Q: What is the starting design, and how does it sit on its target?

A: It is a 93-residue helical minibinder against a MoaD/ThiS family protein from Bdellovibrio. All structures and binding effects here are computed predictions, not experimental findings.

Target: MKIDIKLFGQAKDYFPTSHFQIMSEKESLTVAEIKMKLISQALQPEKSRALIEDSALATEVRVLQNHEQITSGGVIFVLPPVCGG

Starting binder: QKQLSAKQKRIKQALEVFRMLAVMAFADDDPEDLIEIVKYLIKSGNLQKFLKKNFSKEEVKEVLKKVSKSPSKEEKFEIVLKFIESLAAKLNQ

Modelled complex:
Amino acid sequence: MKIDIKLFGQAKDYFPTSHFQIMSEKESLTVAEIKMKLISQALQPEKSRALIEDSALATEVRVLQNHEQITSGGVIFVLPPVCGG
Amino acid sequence: QKQLSAKQKRIKQALEVFRMLAVMAFADDDPEDLIEIVKYLIKSGNLQKFLKKNFSKEEVKEVLKKVSKSPSKEEKFEIVLKFIESLAAKLNQ
Repeated sequence: MKIDIKLFGQAKDYFPTSHFQIMSEKESLTVAEIKMKLISQALQPEKSRALIEDSALATEVRVLQNHEQITSGGVIFVLPPVCGG
Repeated sequence: QKQLSAKQKRIKQALEVFRMLAVMAFADDDPEDLIEIVKYLIKSGNLQKFLKKNFSKEEVKEVLKKVSKSPSKEEKFEIVLKFIESLAAKLNQ
């Protein structure tokens, strides 16, 4: 499956672009697996881990819970935590 | 209160996500994200048929042009929110 990533906020600081594609031959990916792929592609993976792990992932129709998975490609928005509300 | 169909509920959910993205883009002080949100909204498979039913291609292009040319993130944010709310209002018709 093909996943289009769009980064928001501080997540952008760890990547050369704010949008890019990740690819998987798997039929489904969990939120954790998507985050692991994002961390592995970050400019400084170990520094990005805390931010990416604390980020919410959303499709165009809902925010995904950590145990959820996607079964089809599409856009995933990466939403880092907003401090101070 | 009007009962929404399954398709109408999915459209409503998509509009709520795009509203949340606009708020996020405004909070992170990145006005280019506000432009990109409109582009994602226009291209959304969940919204395309609904957009074509309620807006002409020219009206959609004008929204994108206005967001792009607005000088401040506050003006861009207002344009994006007004667009989302106008779509939400048409869902209740």

The binder's first two helices lie across the target's strands. Its Met20, Leu21, Met24, Ile37 and Tyr40 cover a hydrophobic patch that includes target Phe8, Phe77 and Leu79. At one edge, binder Asp30, Asp33 and Glu36 form salt bridges with the target's Lys6 and Lys12 side chains. At the other, binder Val17, Phe18, Ser44 and Asn46 meet the loop around target Glu60.

Q: How does Y40W stack up against the starting design?

A: Behind it in predicted binding. Tyr40, on the second helix, rests against target Lys6, Val75 and Phe77. Tryptophan keeps the latter two but trades Lys6 for target His19, and binder Phe18 loses target Glu60. The larger ring may fit this spot less well. The edit is dropped.

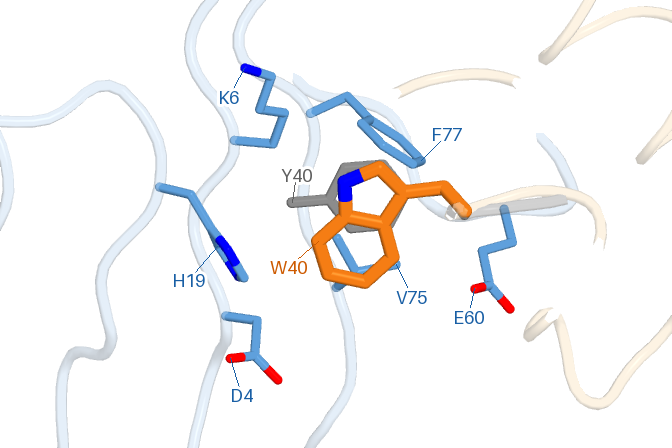
Y40W near target Lys6, His19, Val75 and Phe77, with the old side chain gray, the new one orange and target residues blue. Each close-up shows one of several predicted models, with close polar atoms joined by dashes; a bond that most other predictions lack is treated as absent in the text.

Q: True or false: M24I strengthens predicted binding.

A: False; it is essentially unchanged. On the first helix, isoleucine retains methionine's contacts with target Phe8 and Leu79 and exchanges Val82 for Pro80. Binder Val17 loses some packing and Asp28 its hydrogen bond to target Gly9, yet either hydrophobic side chain seems to serve. The starting design remains the current lead.

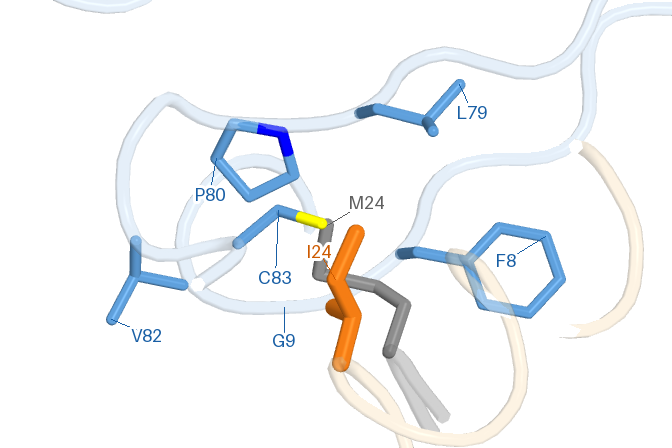
M24I among target Phe8, Leu79, Pro80 and Val82.

Q: Is F18S an improvement over the current lead?

A: No, it is predicted to be a large step backward. Phe18, on the first helix, leans on target Glu60, whereas serine makes no lasting contact. Binder Met20 also leaves target Leu79, so the ring may help position its neighbours. Phenylalanine stays.

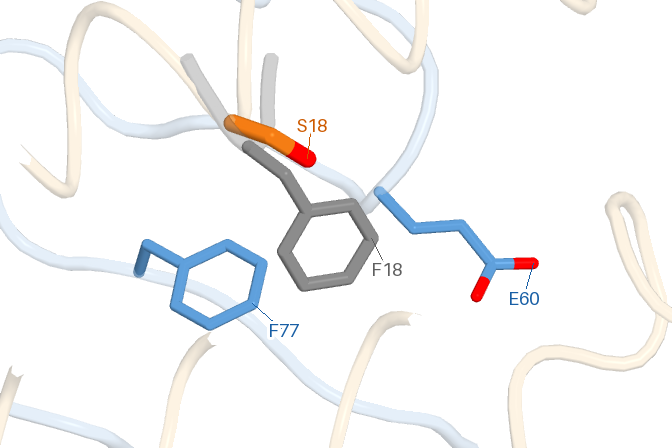
F18S beside target Glu60 and Phe77.

Q: Would you expect D30F/D33H to loosen the binder's hold?

A: Yes, the predicted hold loosens greatly, and the variant cannot be placed reliably. Asp30, in the loop after the first helix, pairs with target Lys12; Asp33, on the second helix, pairs with both Lys6 and Lys12. Removing negative charge opposite these lysines is a plausible cause. Neither edit is kept.

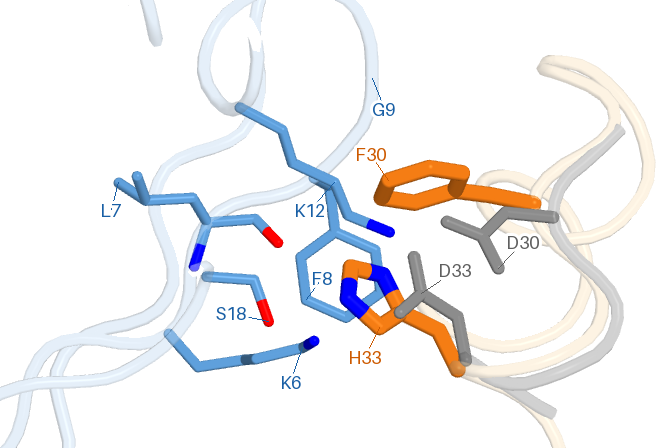
D30F/D33H laid onto the earlier pose, near target Lys6, Phe8 and Lys12.

Q: How does Q13M/K43R alter recognition of the target?

A: Predicted recognition improves. Gln13, on the first helix, grazes target Val61, and methionine also brushes Arg62. Position 43, on the second helix, has no persistent target contact as lysine or arginine. Such light contacts hardly explain the gain, and neither edit can be credited alone. Both enter the current lead.

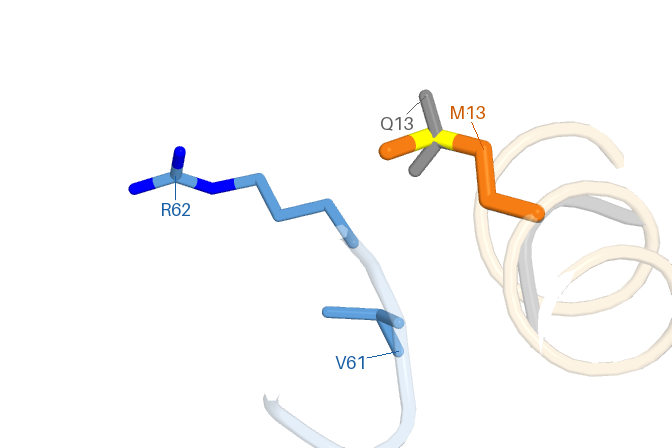
Q13M next to target Val61 and Arg62.

Q: Is F18H predicted to strengthen or weaken binding?

A: Predicted to weaken it severely, leaving no dependable placement. In the current lead Phe18 only skims target Glu60 and Phe77, too little to explain this. Histidine is aromatic but smaller and more polar, which suggests that a large nonpolar ring matters, perhaps for the binder's own packing. The edit is dropped.

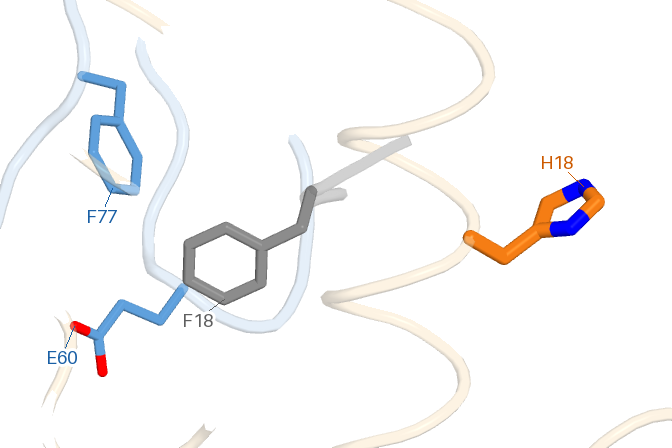
F18H laid onto the earlier pose, beside target Glu60 and Phe77.

Q: How does L21A compare with the current lead?

A: Far behind it in predicted binding. Leu21, on the first helix, reaches target Phe8, Phe77 and Leu79; alanine reaches only Phe8. Binder Met20 loses target Leu79, Val17 moves from target Glu60 and Val61 to Ala58, and Ala14 gains a backbone hydrogen bond with target Val61. These neighbours apparently fail to make up for the missing bulk, and the lead stands.

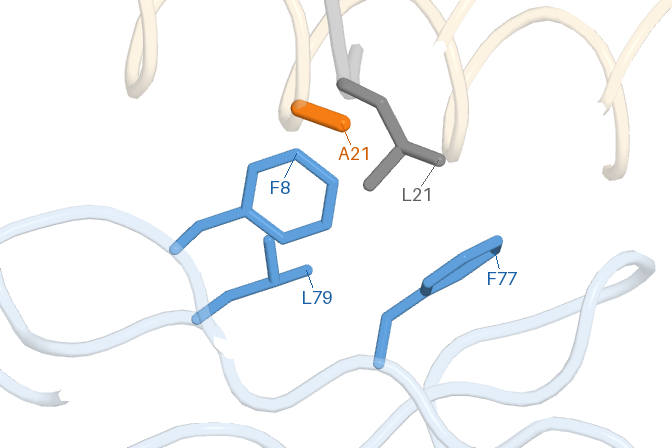
L21A facing target Phe8, Phe77 and Leu79.

Q: True or false: D28S strengthens predicted binding.

A: False; it gets weaker. Asp28, at the end of the first helix, sits against target Gly9, which serine only brushes. Binder Asp33 loses its salt bridge to target Lys6, while Glu36 settles against that lysine. These small shifts give no clear cause. Aspartate stays.

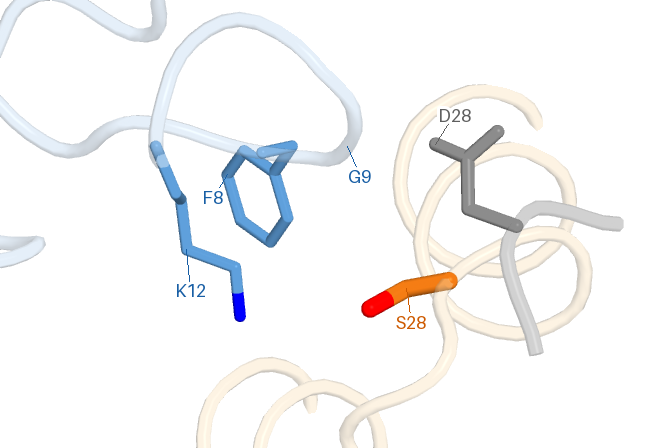
D28S near target Phe8, Gly9 and Lys12.

Q: Does F18I improve on the current lead?

A: No, the prediction is much worse. Isoleucine loses the ring's light contact with target Glu60 and Phe77. Binder Tyr40 leaves target Val75 and Ser44 loses its hydrogen bond to Glu60, although binder Met24 gains target Pro80 and Asp28 pairs with target Lys12. Hydrophobicity alone seems insufficient here without phenylalanine's size and flat shape. The edit is dropped.

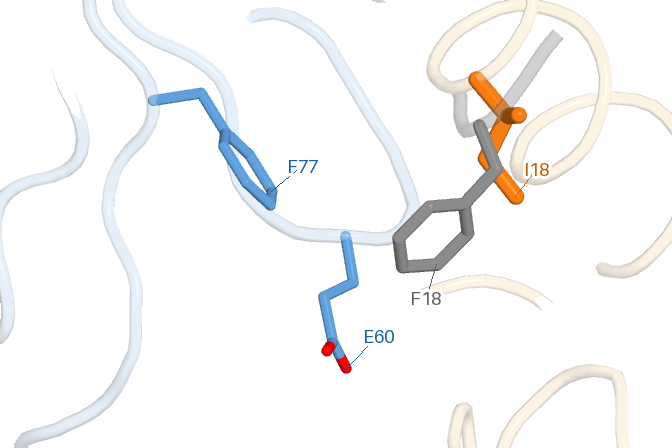
F18I beside target Glu60 and Phe77.

Q: Would you expect F18H/M24I to loosen the hold?

A: Yes, the modelled hold is far looser, and the binder shifts. His18 only grazes target Glu60, while Ile24 adds target Pro80 to methionine's Leu79 contact. The binder's links from Asp33 to target Lys6, Tyr40 to Val75 and Ser44 to Glu60 disappear. Given the single edits, histidine is the likelier cause. The lead is unchanged.

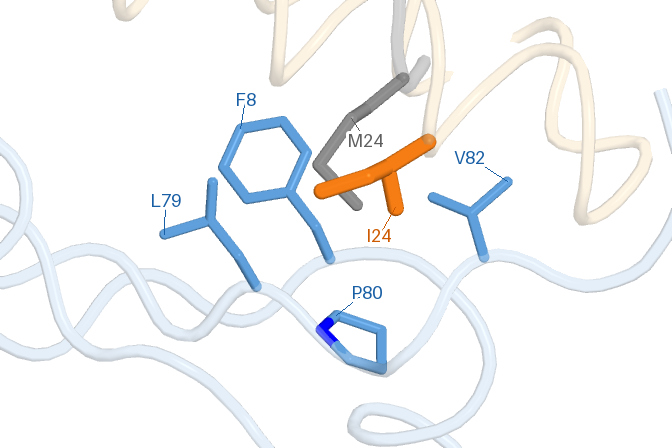
M24I among target Phe8, Leu79, Pro80 and Val82.

Q: What does D28R/D33Y/Y40M/G45Q do to recognition?

A: Predicted recognition worsens sharply, with no trustworthy placement. The edits put positive charge near target Lys12, remove the acid pairing with target Lys6 and Lys12, take the ring away from target Val75 and Phe77, and enlarge a third-helix glycine beside target Glu60. Any could contribute, and none is kept.

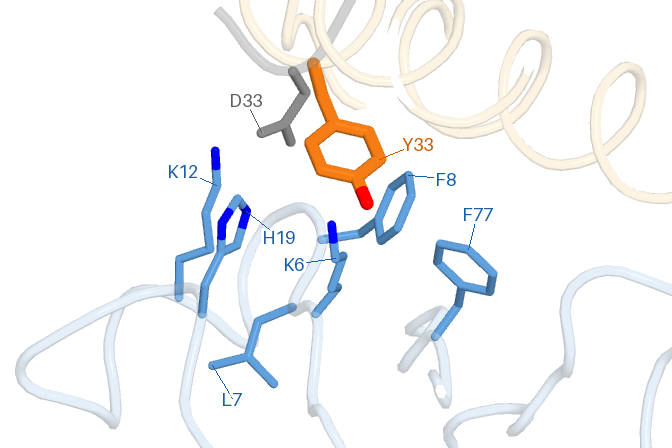
D33Y near target Lys6, Phe8 and Lys12.

Q: Is F18H/D33A predicted to strengthen or weaken binding?

A: Predicted to weaken it greatly. His18 does rest against target Glu60, but Ala33 forfeits the salt bridges to target Lys6 and Lys12 and only skims Phe8. Binder Val17, Met20 and Asp28 lose contacts too, while Ala14 gains target Val61. Since F18H is so costly alone, the share due to D33A is unknown. Both are dropped.

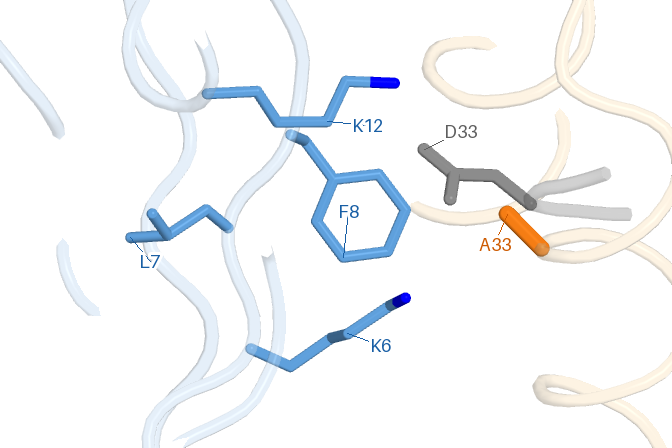
D33A facing target Lys6, Phe8 and Lys12.

Q: How does F18L/L21E/E36Y/Y40E stack up against the current lead?

A: Far behind in the predictions, with its position on the target uncertain. Glutamates replace Leu21 and Tyr40 over the target's hydrophobic patch, where burying charge is probably costly. The binder also loses its Phe18 ring and an acid near target Lys6, so no single cause can be isolated. The lead stands.

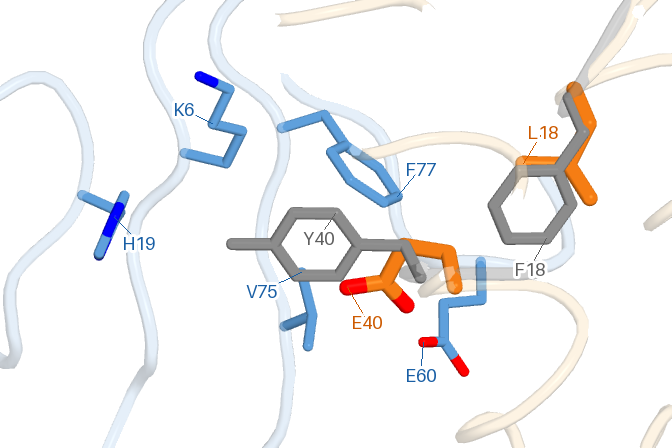
Y40E and F18L laid onto the earlier pose, near target Lys6, Glu60, Val75 and Phe77.

Q: True or false: A14S/M24I/I37V/S68K strengthens predicted binding.

A: True, it improves. Ala14, on the first helix, only brushes the target's loop; Ser14 hydrogen-bonds to the backbone of target Glu60, rests on Val61 and makes a backbone-to-backbone bond with it. Ile24 touches target Phe8, Leu79, Pro80 and Val82, where the lead's methionine touches only Leu79. Val37 keeps target Phe8, and position 68, on the fourth helix, stays clear of the interface.

Elsewhere, binder Val17 moves to target Ala58, Glu36 gains target Phe8, and Asp28 pairs with target Lys12 while Asp33 releases Lys6. Better loop anchoring and fuller packing may both help, but the credit cannot be divided. All four edits join the current lead.

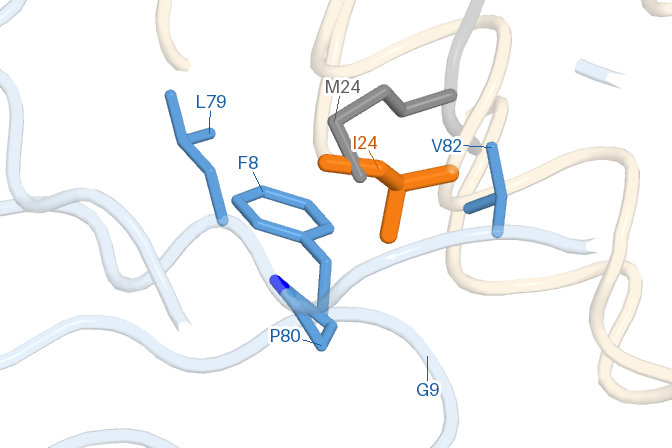
M24I among target Phe8, Gly9, Leu79, Pro80 and Val82.

Q: Is M20W/E36V an improvement over the current lead?

A: No, it is a large predicted setback. On the first helix, tryptophan trades Met20's contact with target Val63 for Leu79 and Val82. On the second, valine gives up Glu36's salt bridge to target Lys6 and its Phe8 contact, touching Phe77 instead. Binder Ser14 also loses packing against target Val61. Added bulk or lost charge could be responsible; neither edit is kept.

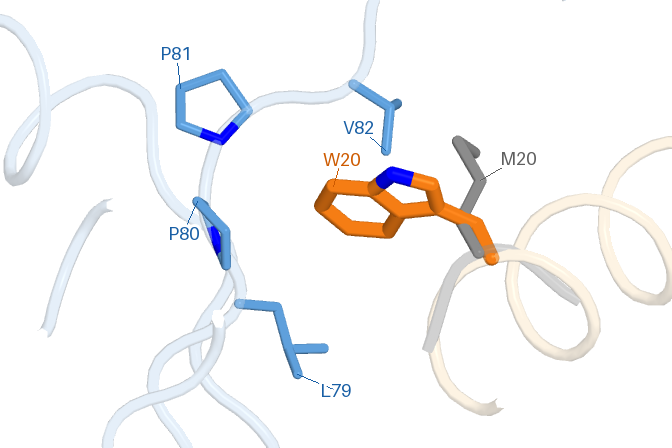
M20W near target Leu79, Pro80 and Val82, with the old binder laid onto the new pose.

Q: Would you expect L21A to loosen the hold of the current lead?

A: No, it tightens the predicted hold. Alanine again keeps only target Phe8, giving up Phe77 and Leu79. This time binder Val17 takes up target Phe77, Tyr40 gains target Val75 and Asp33 regains target Lys6, though Asp28 and Glu36 lose their salt bridges. With Ser14, Ile24 and Val37 present, a small side chain may let the helices settle closer. The same edit can thus have opposite effects in different surroundings. It enters the current lead.

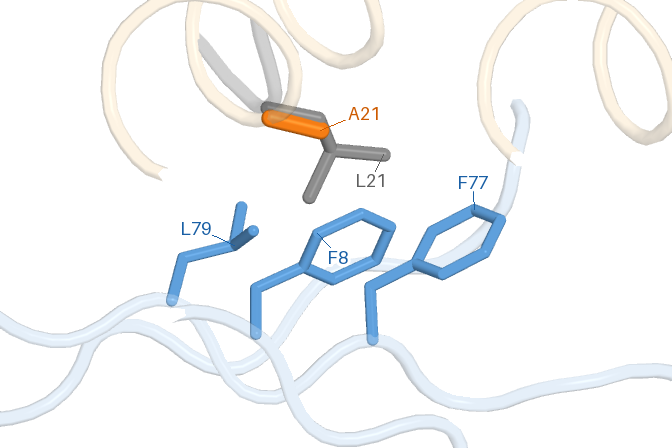
L21A facing target Phe8, Phe77 and Leu79.

Q: How does I24F/D30S/D33N/S44F alter recognition?

A: Predicted recognition is far worse, and no reliable arrangement emerges. The edits neutralise the aspartates facing target Lys6 and Lys12, remove the loop hydroxyl bonded to target Glu60, and put a bulky ring where isoleucine fits against target Phe8, Leu79 and Pro80. Lost polar pairing and crowding are both plausible. All are dropped.

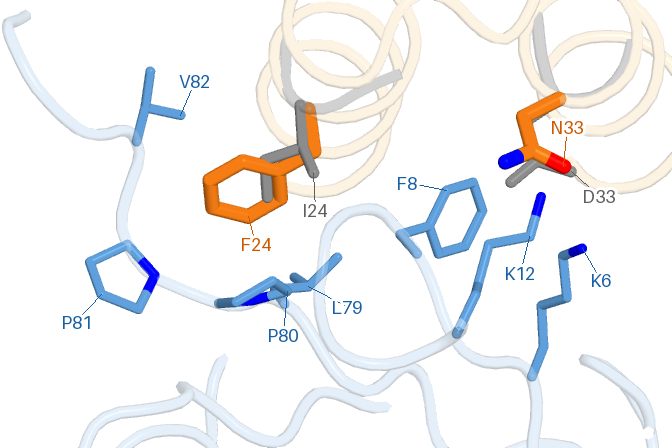
I24F and D33N laid onto the earlier pose, near target Lys6, Phe8, Lys12 and Leu79.

Q: Is D28A/N46A predicted to strengthen or weaken binding?

A: Neither; predicted binding stays about the same. Ala28 lies against target Gly9 as aspartate does, and Ala46, on the third helix, has a fainter contact with target Val61 than asparagine. Neither polar group seems essential in this design, so lost charge may not explain the earlier D28S result. The lead is retained.

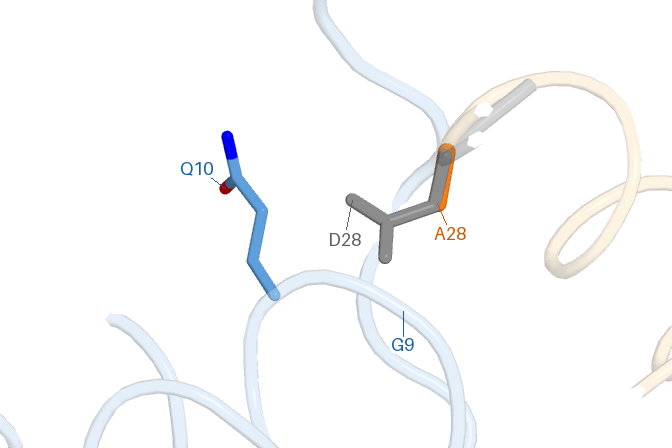
D28A beside target Gly9 and Gln10.

Q: Which design comes out best overall?

A: The one carrying Q13M/A14S/L21A/M24I/I37V/K43R/S68K. Its predicted binding is far better than that of the start, and its interface is modelled with confidence.

Final binder: QKQLSAKQKRIKMSLEVFRMAAVIAFADDDPEDLIEVVKYLIRSGNLQKFLKKNFSKEEVKEVLKKVKKSPSKEEKFEIVLKFIESLAAKLNQ

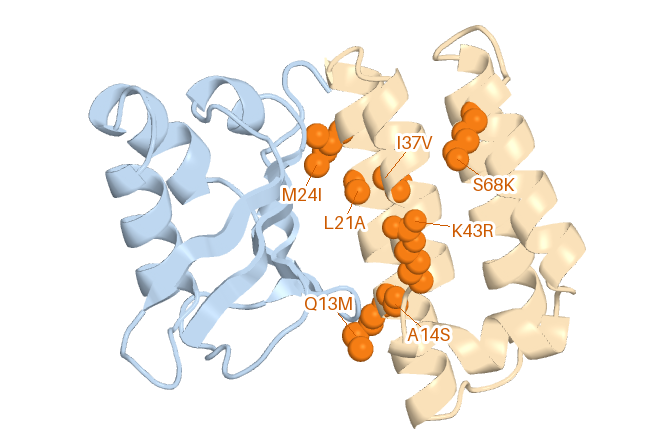
The final complex, with the target pale blue, the binder pale orange and side chains that differ from the start as orange spheres.

Q: What does this target want from a binder?

A: The predictions favor closely fitted, mostly nonpolar cover for target Phe8, Phe77 and Leu79, supplied by binder Val17, Met20, Ala21, Ile24, Val37 and Tyr40. More bulk is no sure gain: tyrosine beats tryptophan at 40, and alanine beats leucine at 21, though only after the accompanying A14S/M24I/I37V/S68K edits. Binder position 18 favors phenylalanine over serine, histidine or isoleucine despite its modest contacts.

At the edges, they favor acids at binder positions 30 and 33 opposite target Lys12 and Lys6, and small hydrogen-bonding side chains at 14 and 44 beside target Glu60, although these preferences rest on combined edits. Binder positions 28 and 46 tolerate alanine together. The things to avoid are replacing Phe18, stripping the acids that face the lysines and, probably, putting charge or oversized rings on the hydrophobic patch.